The target was ribonuclease D from Clostridium perfringens, possibly a single domain of it.

Target sequence: MSNNILYKRDLKKEDVDFILTKCKTISIDTETTGLDPLNDKLCLMQICAKDRVYVIQEINSHNSLNIKYLLSTNKVSKIFHHANFDLRFLMKALNTTDIKNVICTKVAYKLINGIKESSSLKDLIYKYLKIKLDKSQQTSDWSKLILNNNQLEYAINDVIYLETLWEHLKKELENKELLEIAYKCFDYLPINARLNNDGIDNIFIY

Starting minibinder: GKKKKLKVLPFIYPLDDDGDDDFKIYLVVITVKIKEGDKEKEYNFEFYVKHDKDDPHAVDKVIKLANKAAEKLKELLQ

Computed backbone of the complex, before any changes:
């Protein structure tokens, strides 16, 4: 059972201390008003750390200094599913490009299985963990001041399985001798998100 | 007959203030969802927890209380 802690604007310093002393990895997701980081808003950030889920509204560059520090440090790995999306929104909302030590379960899965299979979080959680995620709130209004309990439950469920999913994917990457290349791909993800926010969609296209 | 499904979700709301209070106050809301067939009912059980402002373990203590309350509610509502 996760312990869900709801904040506005930032984590507390003691939460960062808990994370950096107790966790090797944390899991992160976001909820937004749309799909375009340049024109849409970041509404919610979820951070799963051990049995705690922090749900933070109203993240901004001025008031979210503990979150900025947490994202910028190499002392803990940050697991996302579809990291480019979340990183772009986080960089825009926090006015920073300094995000390090990123893991992406979607990229990991694509390295293992290719780009033609579905790599949605729902499909991966079912494939590896046999848990059926509810996606009914995916397109709901996340910009509301007060989120309803169905939205909160949805937001929590999107982060609580990521660490376990990564453990399965990491083992498969090791078995296929792809783990080292996966980490190199992960290291590129913050660079790619920055380039995308600067209007460079694919630097490798000819 | 229809089988009753019970889901218990604890939420912890640190009540930040800008005052000079010596205490941190947390609102704990335990949401209980009871599903029977197609009908779902939702109940919120709320209480406040107060700790010294400088207690570095306040969140841990609130989490323990929330878990104990959630487990008790599961026992009472089954």
């Amino acid at each position: 059972m996760s312990n869900n802690i709801l904040y506005k604007r930032d984590l507390k310093k003691e939460d960062v201390d808990f994370i950096l002393t107790k966790c090797k990895t944390i899991s992160i997701d976001t909820e937004t008003t749309g799909l375009d980081p340049l024109n849409d808003k970041l509404c919610l950030m979820q951070i799963c750390a051990k049995d705690r889920v922090y749900v933070i509204q109203e993240i901004n560059s001025h008031n979210s200094l503990n979150i900025k520090y947490l994202l910028s440090t190499n002392k803990v790995s940050k697991i996302f599913h579809h990291a480019n999306f979340d990183l772009r929104f986080l960089m825009k909302a926090l006015n920073t490009t300094d995000i390090k030590n990123v893991i992406c379960t979607k990229v990991a899965y694509k390295l293992i299985n290719g780009i033609k299979e579905s790599s949605s979080l729902k499909d991966l959680i079912y494939k590896y963990l046999k848990i059926k995620l509810d996606k009914s709130q995916q397109t709901s209004d996340w910009s509301k001041l007060i989120l309803n309990n169905n939205q909160l439950e949805y937001a929590i469920n999107d982060v609580i399985y990521l660490e376990t999913l990564w453990e399965h994917l990491k083992k498969e990457l090791e078995n296929k001798e792809l783990l080292e290349i996966a980490y190199k791909c992960f290291d590129y993800l913050p660079i790619n998100a920055r380039l995308n926010n600067d209007g460079i969609d694919n630097i490798f296209i000819y | 007959g229809k089988k009753k499904k019970l889901k218990v979700l604890p939420f912890i709301y640190p009540l930040d203030d800008d005052g000079d209070d010596d205490f941190k106050i947390y609102l704990v809301v335990i949401t209980v969802k009871i599903k029977e067939g197609d009908k779902e009912k939702e109940y919120n059980f709320e209480f406040y927890v107060k700790h010294d402002k400088d207690d570095p373990h306040a969140v841990d203590k609130v989490i323990k209380l929330a878990n104990k309350a959630a487990e008790k509610l599961k026992e009472l509502l089954q």

None of these binders was made or assayed; all structures and outcomes are computed predictions.

## Trial 1: L9A+T31D

With L9A+T31D, the binder likely ranked below its parent, the starting design. Binder Leu9 had rested against target Glu153, and binder Thr31 had hydrogen-bonded to target Asn149. The variant could not be placed reliably on the target, so neither mutation could be singled out.

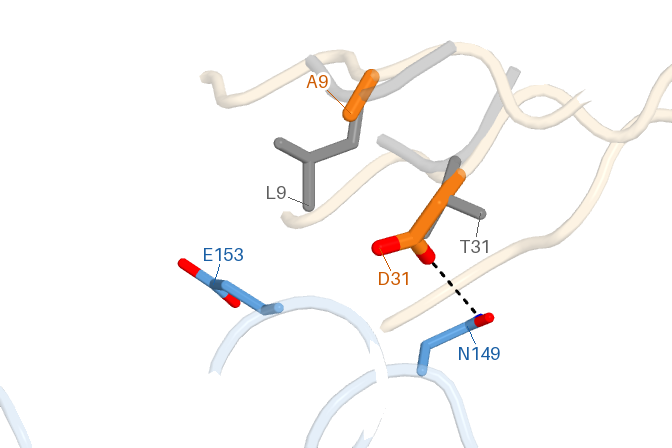
T31D and L9A near target Asn149 and Glu153, with old side chains gray, new ones orange and target residues blue. These views use one predicted model apiece and draw its polar contacts as dashes; the text goes by what most predictions agree on, which may be fewer bonds.

## Trial 2: E42F+K74I

Under E42F+K74I, predicted affinity hardly moved, and the parent stayed. Binder Phe42 lay against target Asn149 and Asn150, but hydrogen bonds to that pair from binder positions 31, 33 and 42 disappeared. Added packing may have offset the lost polar contacts. Binder Ile74 made no lasting contact.

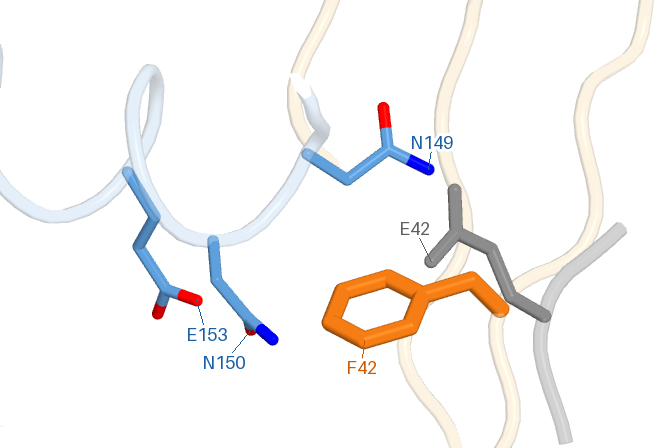
E42F beside target Asn149, Asn150 and Glu153.

## Trial 3: P10I

With P10I in place, modelled binding was stronger than for the parent. Binder Ile10 kept proline's contacts with target Met1 and Asn4 and added a backbone-to-backbone hydrogen bond with Asn4. Proline lacks an amide hydrogen, so supplying one probably improved strand pairing. Elsewhere, binder Val59 engaged target Glu14, while some contacts with target Asn149 and Asn150 fell away. This variant became the parent.

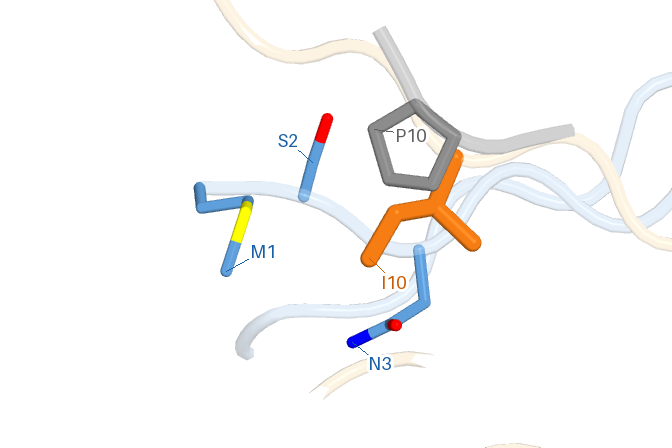
P10I with target Met1, Ser2 and Asn3.

## Trial 4: K7E

K7E was worth a look because it left predicted binding about the same. Binder Lys7 had formed a salt bridge with target Glu153, whereas glutamate found no stable partner, suggesting that the bridge contributed little. The mutation was not kept.

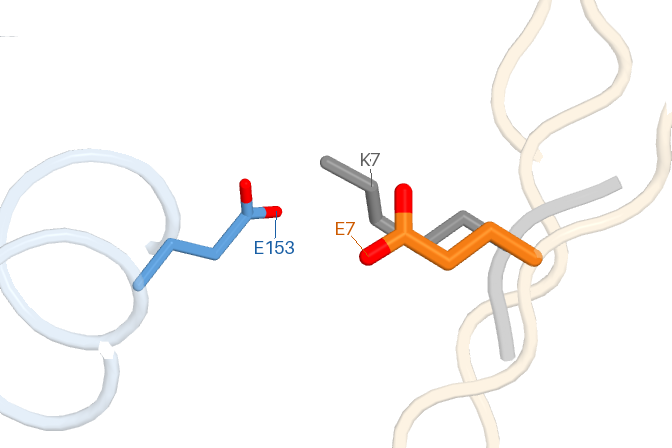
K7E near target Glu153.

## Trial 5: T31A+A58S+K74R

Relative to the parent, T31A+A58S+K74R seemed to favor complex formation in the model. Binder Ala58 had only grazed target Glu14; serine hydrogen-bonded to it through both backbone and side chain. Binder Ala31 and Arg74 made marginal contact, and binder Lys33 regained its bond to target Asn150. A hydroxyl suits a carboxylate, making A58S a plausible but unisolated cause. All three mutations were carried forward.

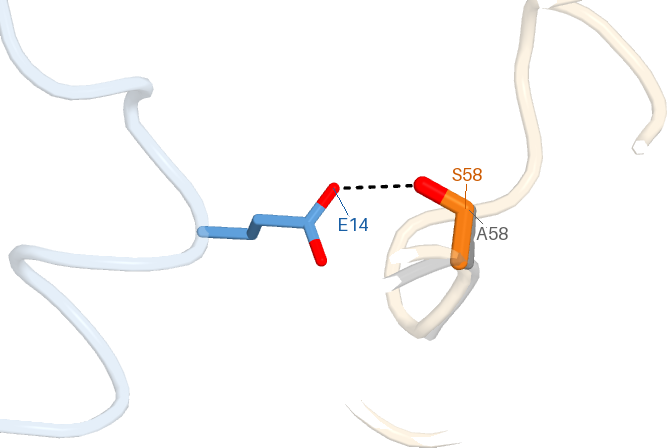
A58S beside target Glu14.

## Trial 6: F11W+K33L+I63F

With F11W+K33L+I63F, the binder was predicted to rank below the parent. The larger binder Trp11 and Phe63 reached more of the target, both touching its Ile5. Binder Leu33, however, gave up lysine's hydrogen bond to target Asn150 and salt bridge to target Glu153. Either that loss or crowding by the rings could have been responsible.

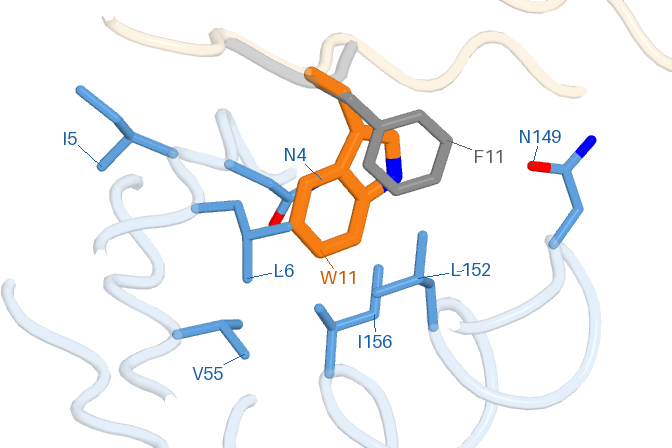
F11W among target Asn4, Ile5, Leu6, Val55, Leu152 and Ile156.

## Trial 7: I10Y

Under I10Y, computed affinity moved downward. Binder Tyr10 leaned on target Met1 and Asn3 and hydrogen-bonded to the latter, but lost the backbone pairing with target Asn4. The bonds from binder Ser58 to target Glu14 and from binder Asn67 to target Asn3 also vanished. The bulky ring may have pulled the strand out of position.

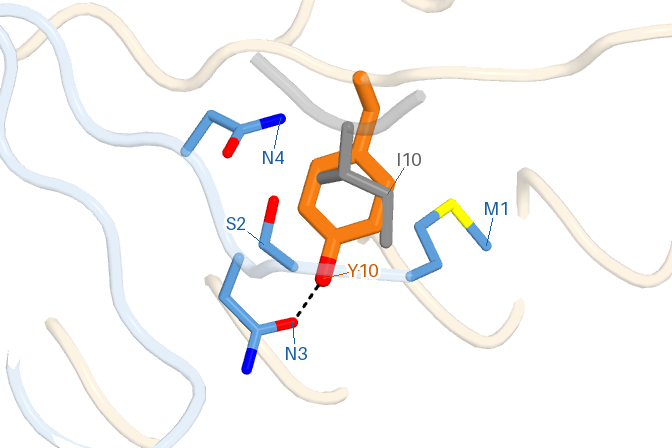
I10Y with target Met1, Ser2, Asn3 and Asn4.

## Trial 8: F11E+D55F+D60G

With F11E+D55F+D60G in place, predicted binding was far weaker than for the parent, and no dependable bound arrangement emerged. Binder Phe11 had sat against target Asn4, Leu6 and Leu152, binder Asp60 had paired with target Arg52, and binder Asp55 had merely brushed target Glu14. A charge in the largely nonpolar patch was probably costly, though glycine also removed a salt bridge and may have loosened the helix.

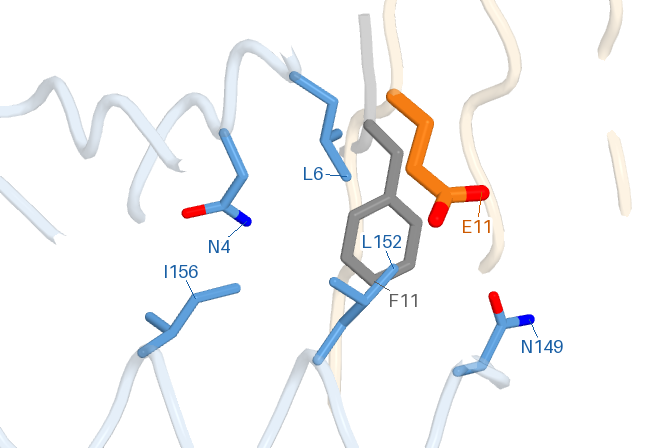
F11E laid onto the parent's pose, with target Asn4, Leu6, Asn149, Leu152 and Ile156.

## Trial 9: P14N+K33R

P14N+K33R was worth a look because it improved predicted binding. Binder Pro14 had contacted target Ile5 and Tyr7; asparagine kept the Tyr7 contact and paired its backbone with target Leu6. Binder Arg33 made the same contacts as lysine, while binder Asp16 and Asp17 gained salt bridges to target Lys12 and Arg9, respectively. Replacing a proline again appeared to extend the strand pairing, although P14N was never tried alone. Both mutations entered the parent.

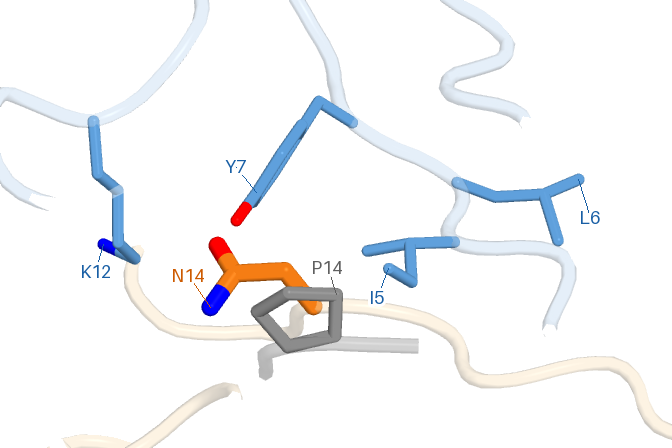
P14N with target Ile5, Leu6, Tyr7 and Lys12.

## Trial 10: L6I+L77Y

Relative to the parent, L6I+L77Y seemed to leave modelled complex formation unaffected. Neither binder position held a persistent target contact before or after, and the mutations were set aside.

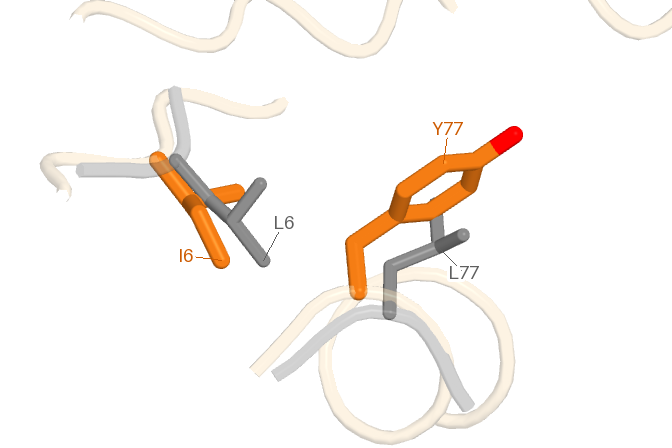
L6I and L77Y, with no target residue near enough to draw.

## Trial 11: V59P

With V59P, the binder likely ranked below the parent. Binder Val59 had touched target Glu14 and hydrogen-bonded to it through the backbone. Proline, which cannot donate such a bond, settled against target Ile5 instead. Binder Ser58 also lost its hold on Glu14, and binder Asp17 its bridge to target Arg9. The free backbone amide probably helped anchor this part of the helix.

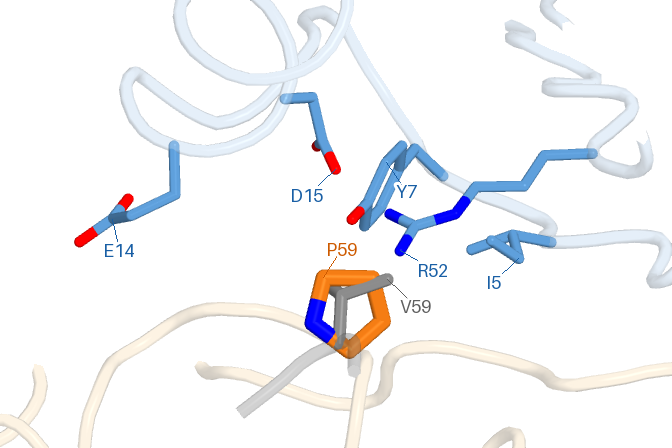
V59P with target Ile5, Tyr7, Glu14, Asp15 and Arg52.

## Trial 12: I12F+N67K

Under I12F+N67K, expected affinity fell. Binder Phe12 kept the backbone pairing with target Asn4 and Leu6 and touched target Asn3 as well as Ile5. Binder Lys67 traded a hydrogen bond to target Asn3 for a salt bridge with target Asp51. Bridges to target Arg9 and Glu14 were lost elsewhere, hinting at a shifted fit that either mutation could have caused.

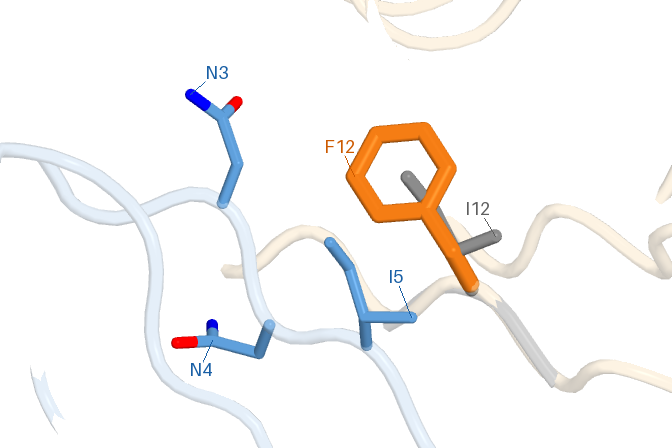
I12F beside target Asn3, Asn4 and Ile5.

## Trial 13: L15Q+D22N+K24F

With L15Q+D22N+K24F in place, computed binding was about the same as for the parent, which was retained. Binder loop positions 15 and 22 remained without a regular partner. Binder Lys24's salt bridge with target Glu14 gave way to packing of binder Phe24 and Tyr26 against target Lys12, apparently an even exchange.

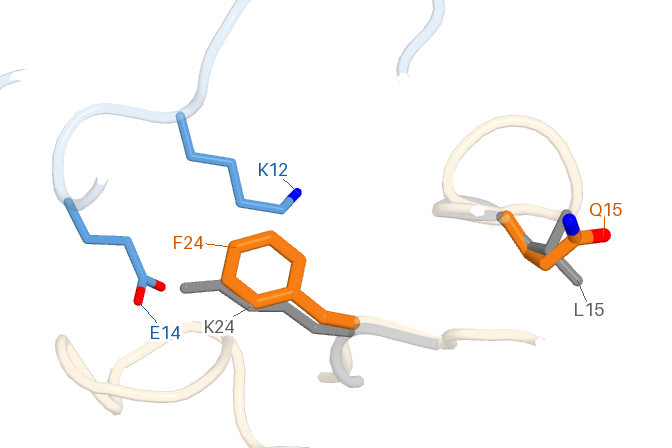
K24F and L15Q with target Lys12 and Glu14.

## Trial 14: K7H+R33T+N67R

K7H+R33T+N67R was worth a look because it impaired predicted binding. Both salt bridges to target Glu153 disappeared, although binder His7 hydrogen-bonded to it, and the short binder Thr33 no longer reached target Asn150. Binder Arg67 kept the bond to target Asn3 and added contacts with target Met1 and Asp51. Since binder Lys7 had seemed dispensable, R33T was a reasonable suspect, though not tested alone.

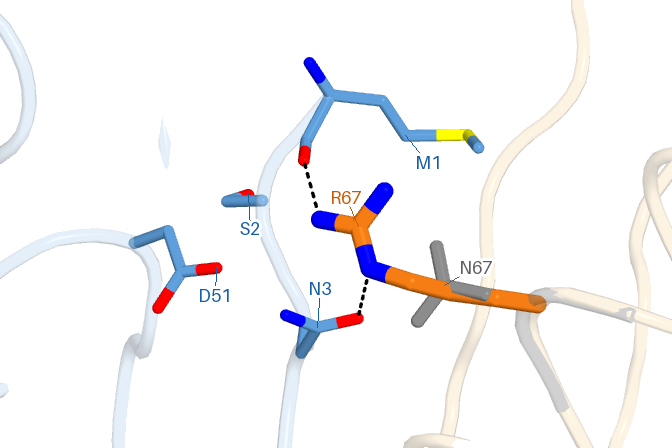
N67R with target Met1, Ser2, Asn3 and Asp51.

## Trial 15: Y26F

Relative to the parent, Y26F seemed to make little difference to predicted complex formation. Binder Tyr26 had skimmed target Lys12, and phenylalanine made fuller contact, while binder Lys24 lost its bridge to target Glu14. The hydroxyl appeared unimportant, and the parent stood.

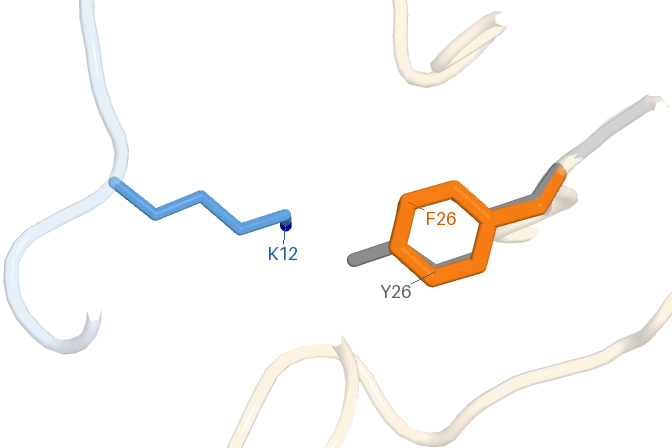
Y26F beside target Lys12.

## Trial 16: L9Q+Y26R

With L9Q+Y26R, the binder was predicted to rank far below the parent. Binder Gln9 kept little of leucine's contact with target Glu153, and binder Arg26 lost tyrosine's light touch on target Lys12. The binder loop's salt bridges to target Lys12 and Arg9 also broke. Poorer packing, a positive charge near those basic residues, or both might explain the drop.

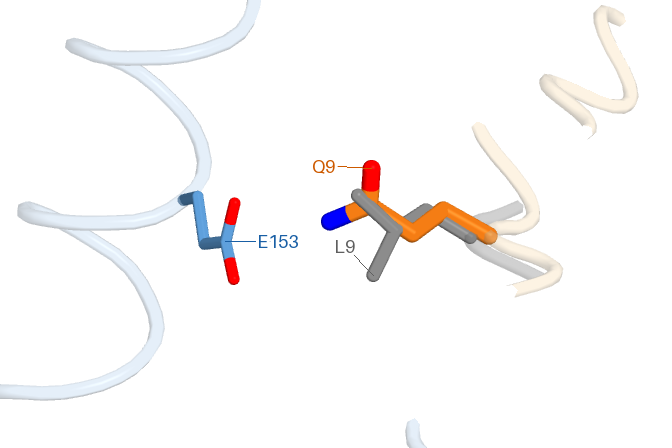
L9Q near target Glu153.

## Trial 17: L9I+S58K

Under L9I+S58K, modelled affinity moved downward. Binder Ile9 still rested on target Glu153, while binder Lys58 replaced serine's hydrogen bonds to target Glu14 with packing and a salt bridge. Binder Lys24 lost its own bridge to that glutamate, and binder Glu42 its bond to target Asn149. A flexible lysine may have substituted poorly for serine, but L9I could also have contributed.

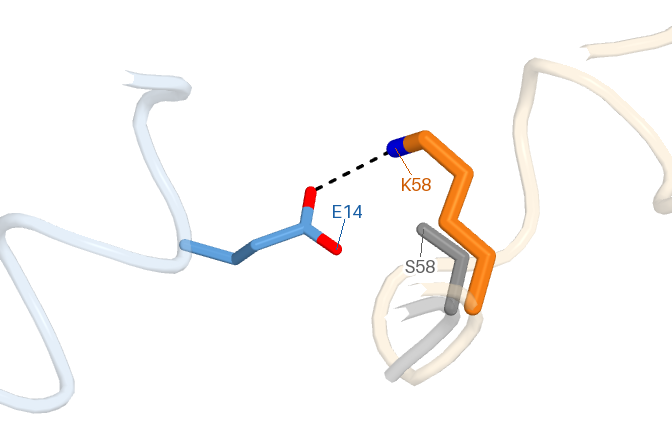
S58K beside target Glu14.

## The best design

The trial 9 variant, carrying P10I+P14N+T31A+K33R+A58S+K74R, was the best overall. It ranked far above the start, with a confidently predicted interface.

Final sequence: GKKKKLKVLIFIYNLDDDGDDDFKIYLVVIAVRIKEGDKEKEYNFEFYVKHDKDDPHSVDKVIKLANKAAEKLRELLQ

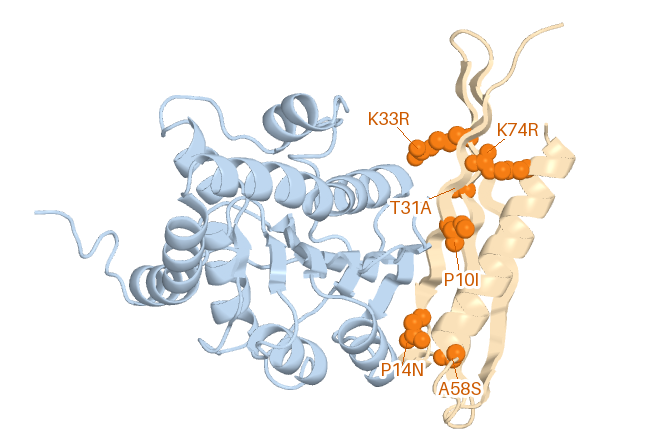
The final complex, with the target pale blue, the binder pale orange and side chains that differ from the start as orange spheres.

## What the target wants

The predictions favored a binder strand whose backbone at positions 10, 12 and 14 paired with target Asn4 and Leu6. Binder Ile10, Ile12 and Asn14 served there, with binder Phe11 covering the nonpolar patch of target Leu6, Leu152 and Ile156, and binder Leu9 lying against target Glu153.

Around that strand, they favored a small hydrogen-bond donor at binder position 58 and a free backbone amide at 59, both facing target Glu14. A long basic side chain at binder position 33 suited target Asn150 and Glu153. Binder aspartates 16, 17 and 60 met target Lys12, Arg9 and Arg52, and binder Ile63 and Asn67 met target Asn3.

The clearest things to avoid in the binder were proline at 10 or 59 and tyrosine at 10. Combined mutations argued less directly against proline at 14, charge at 11, larger rings at 11, 12 or 63, short or nonpolar residues at 33, basic residues at 26, 58 or 67, and replacing Leu9. Extra side-chain contacts did not reliably improve predicted binding, whereas every improvement came with a new hydrogen bond involving the binder's backbone.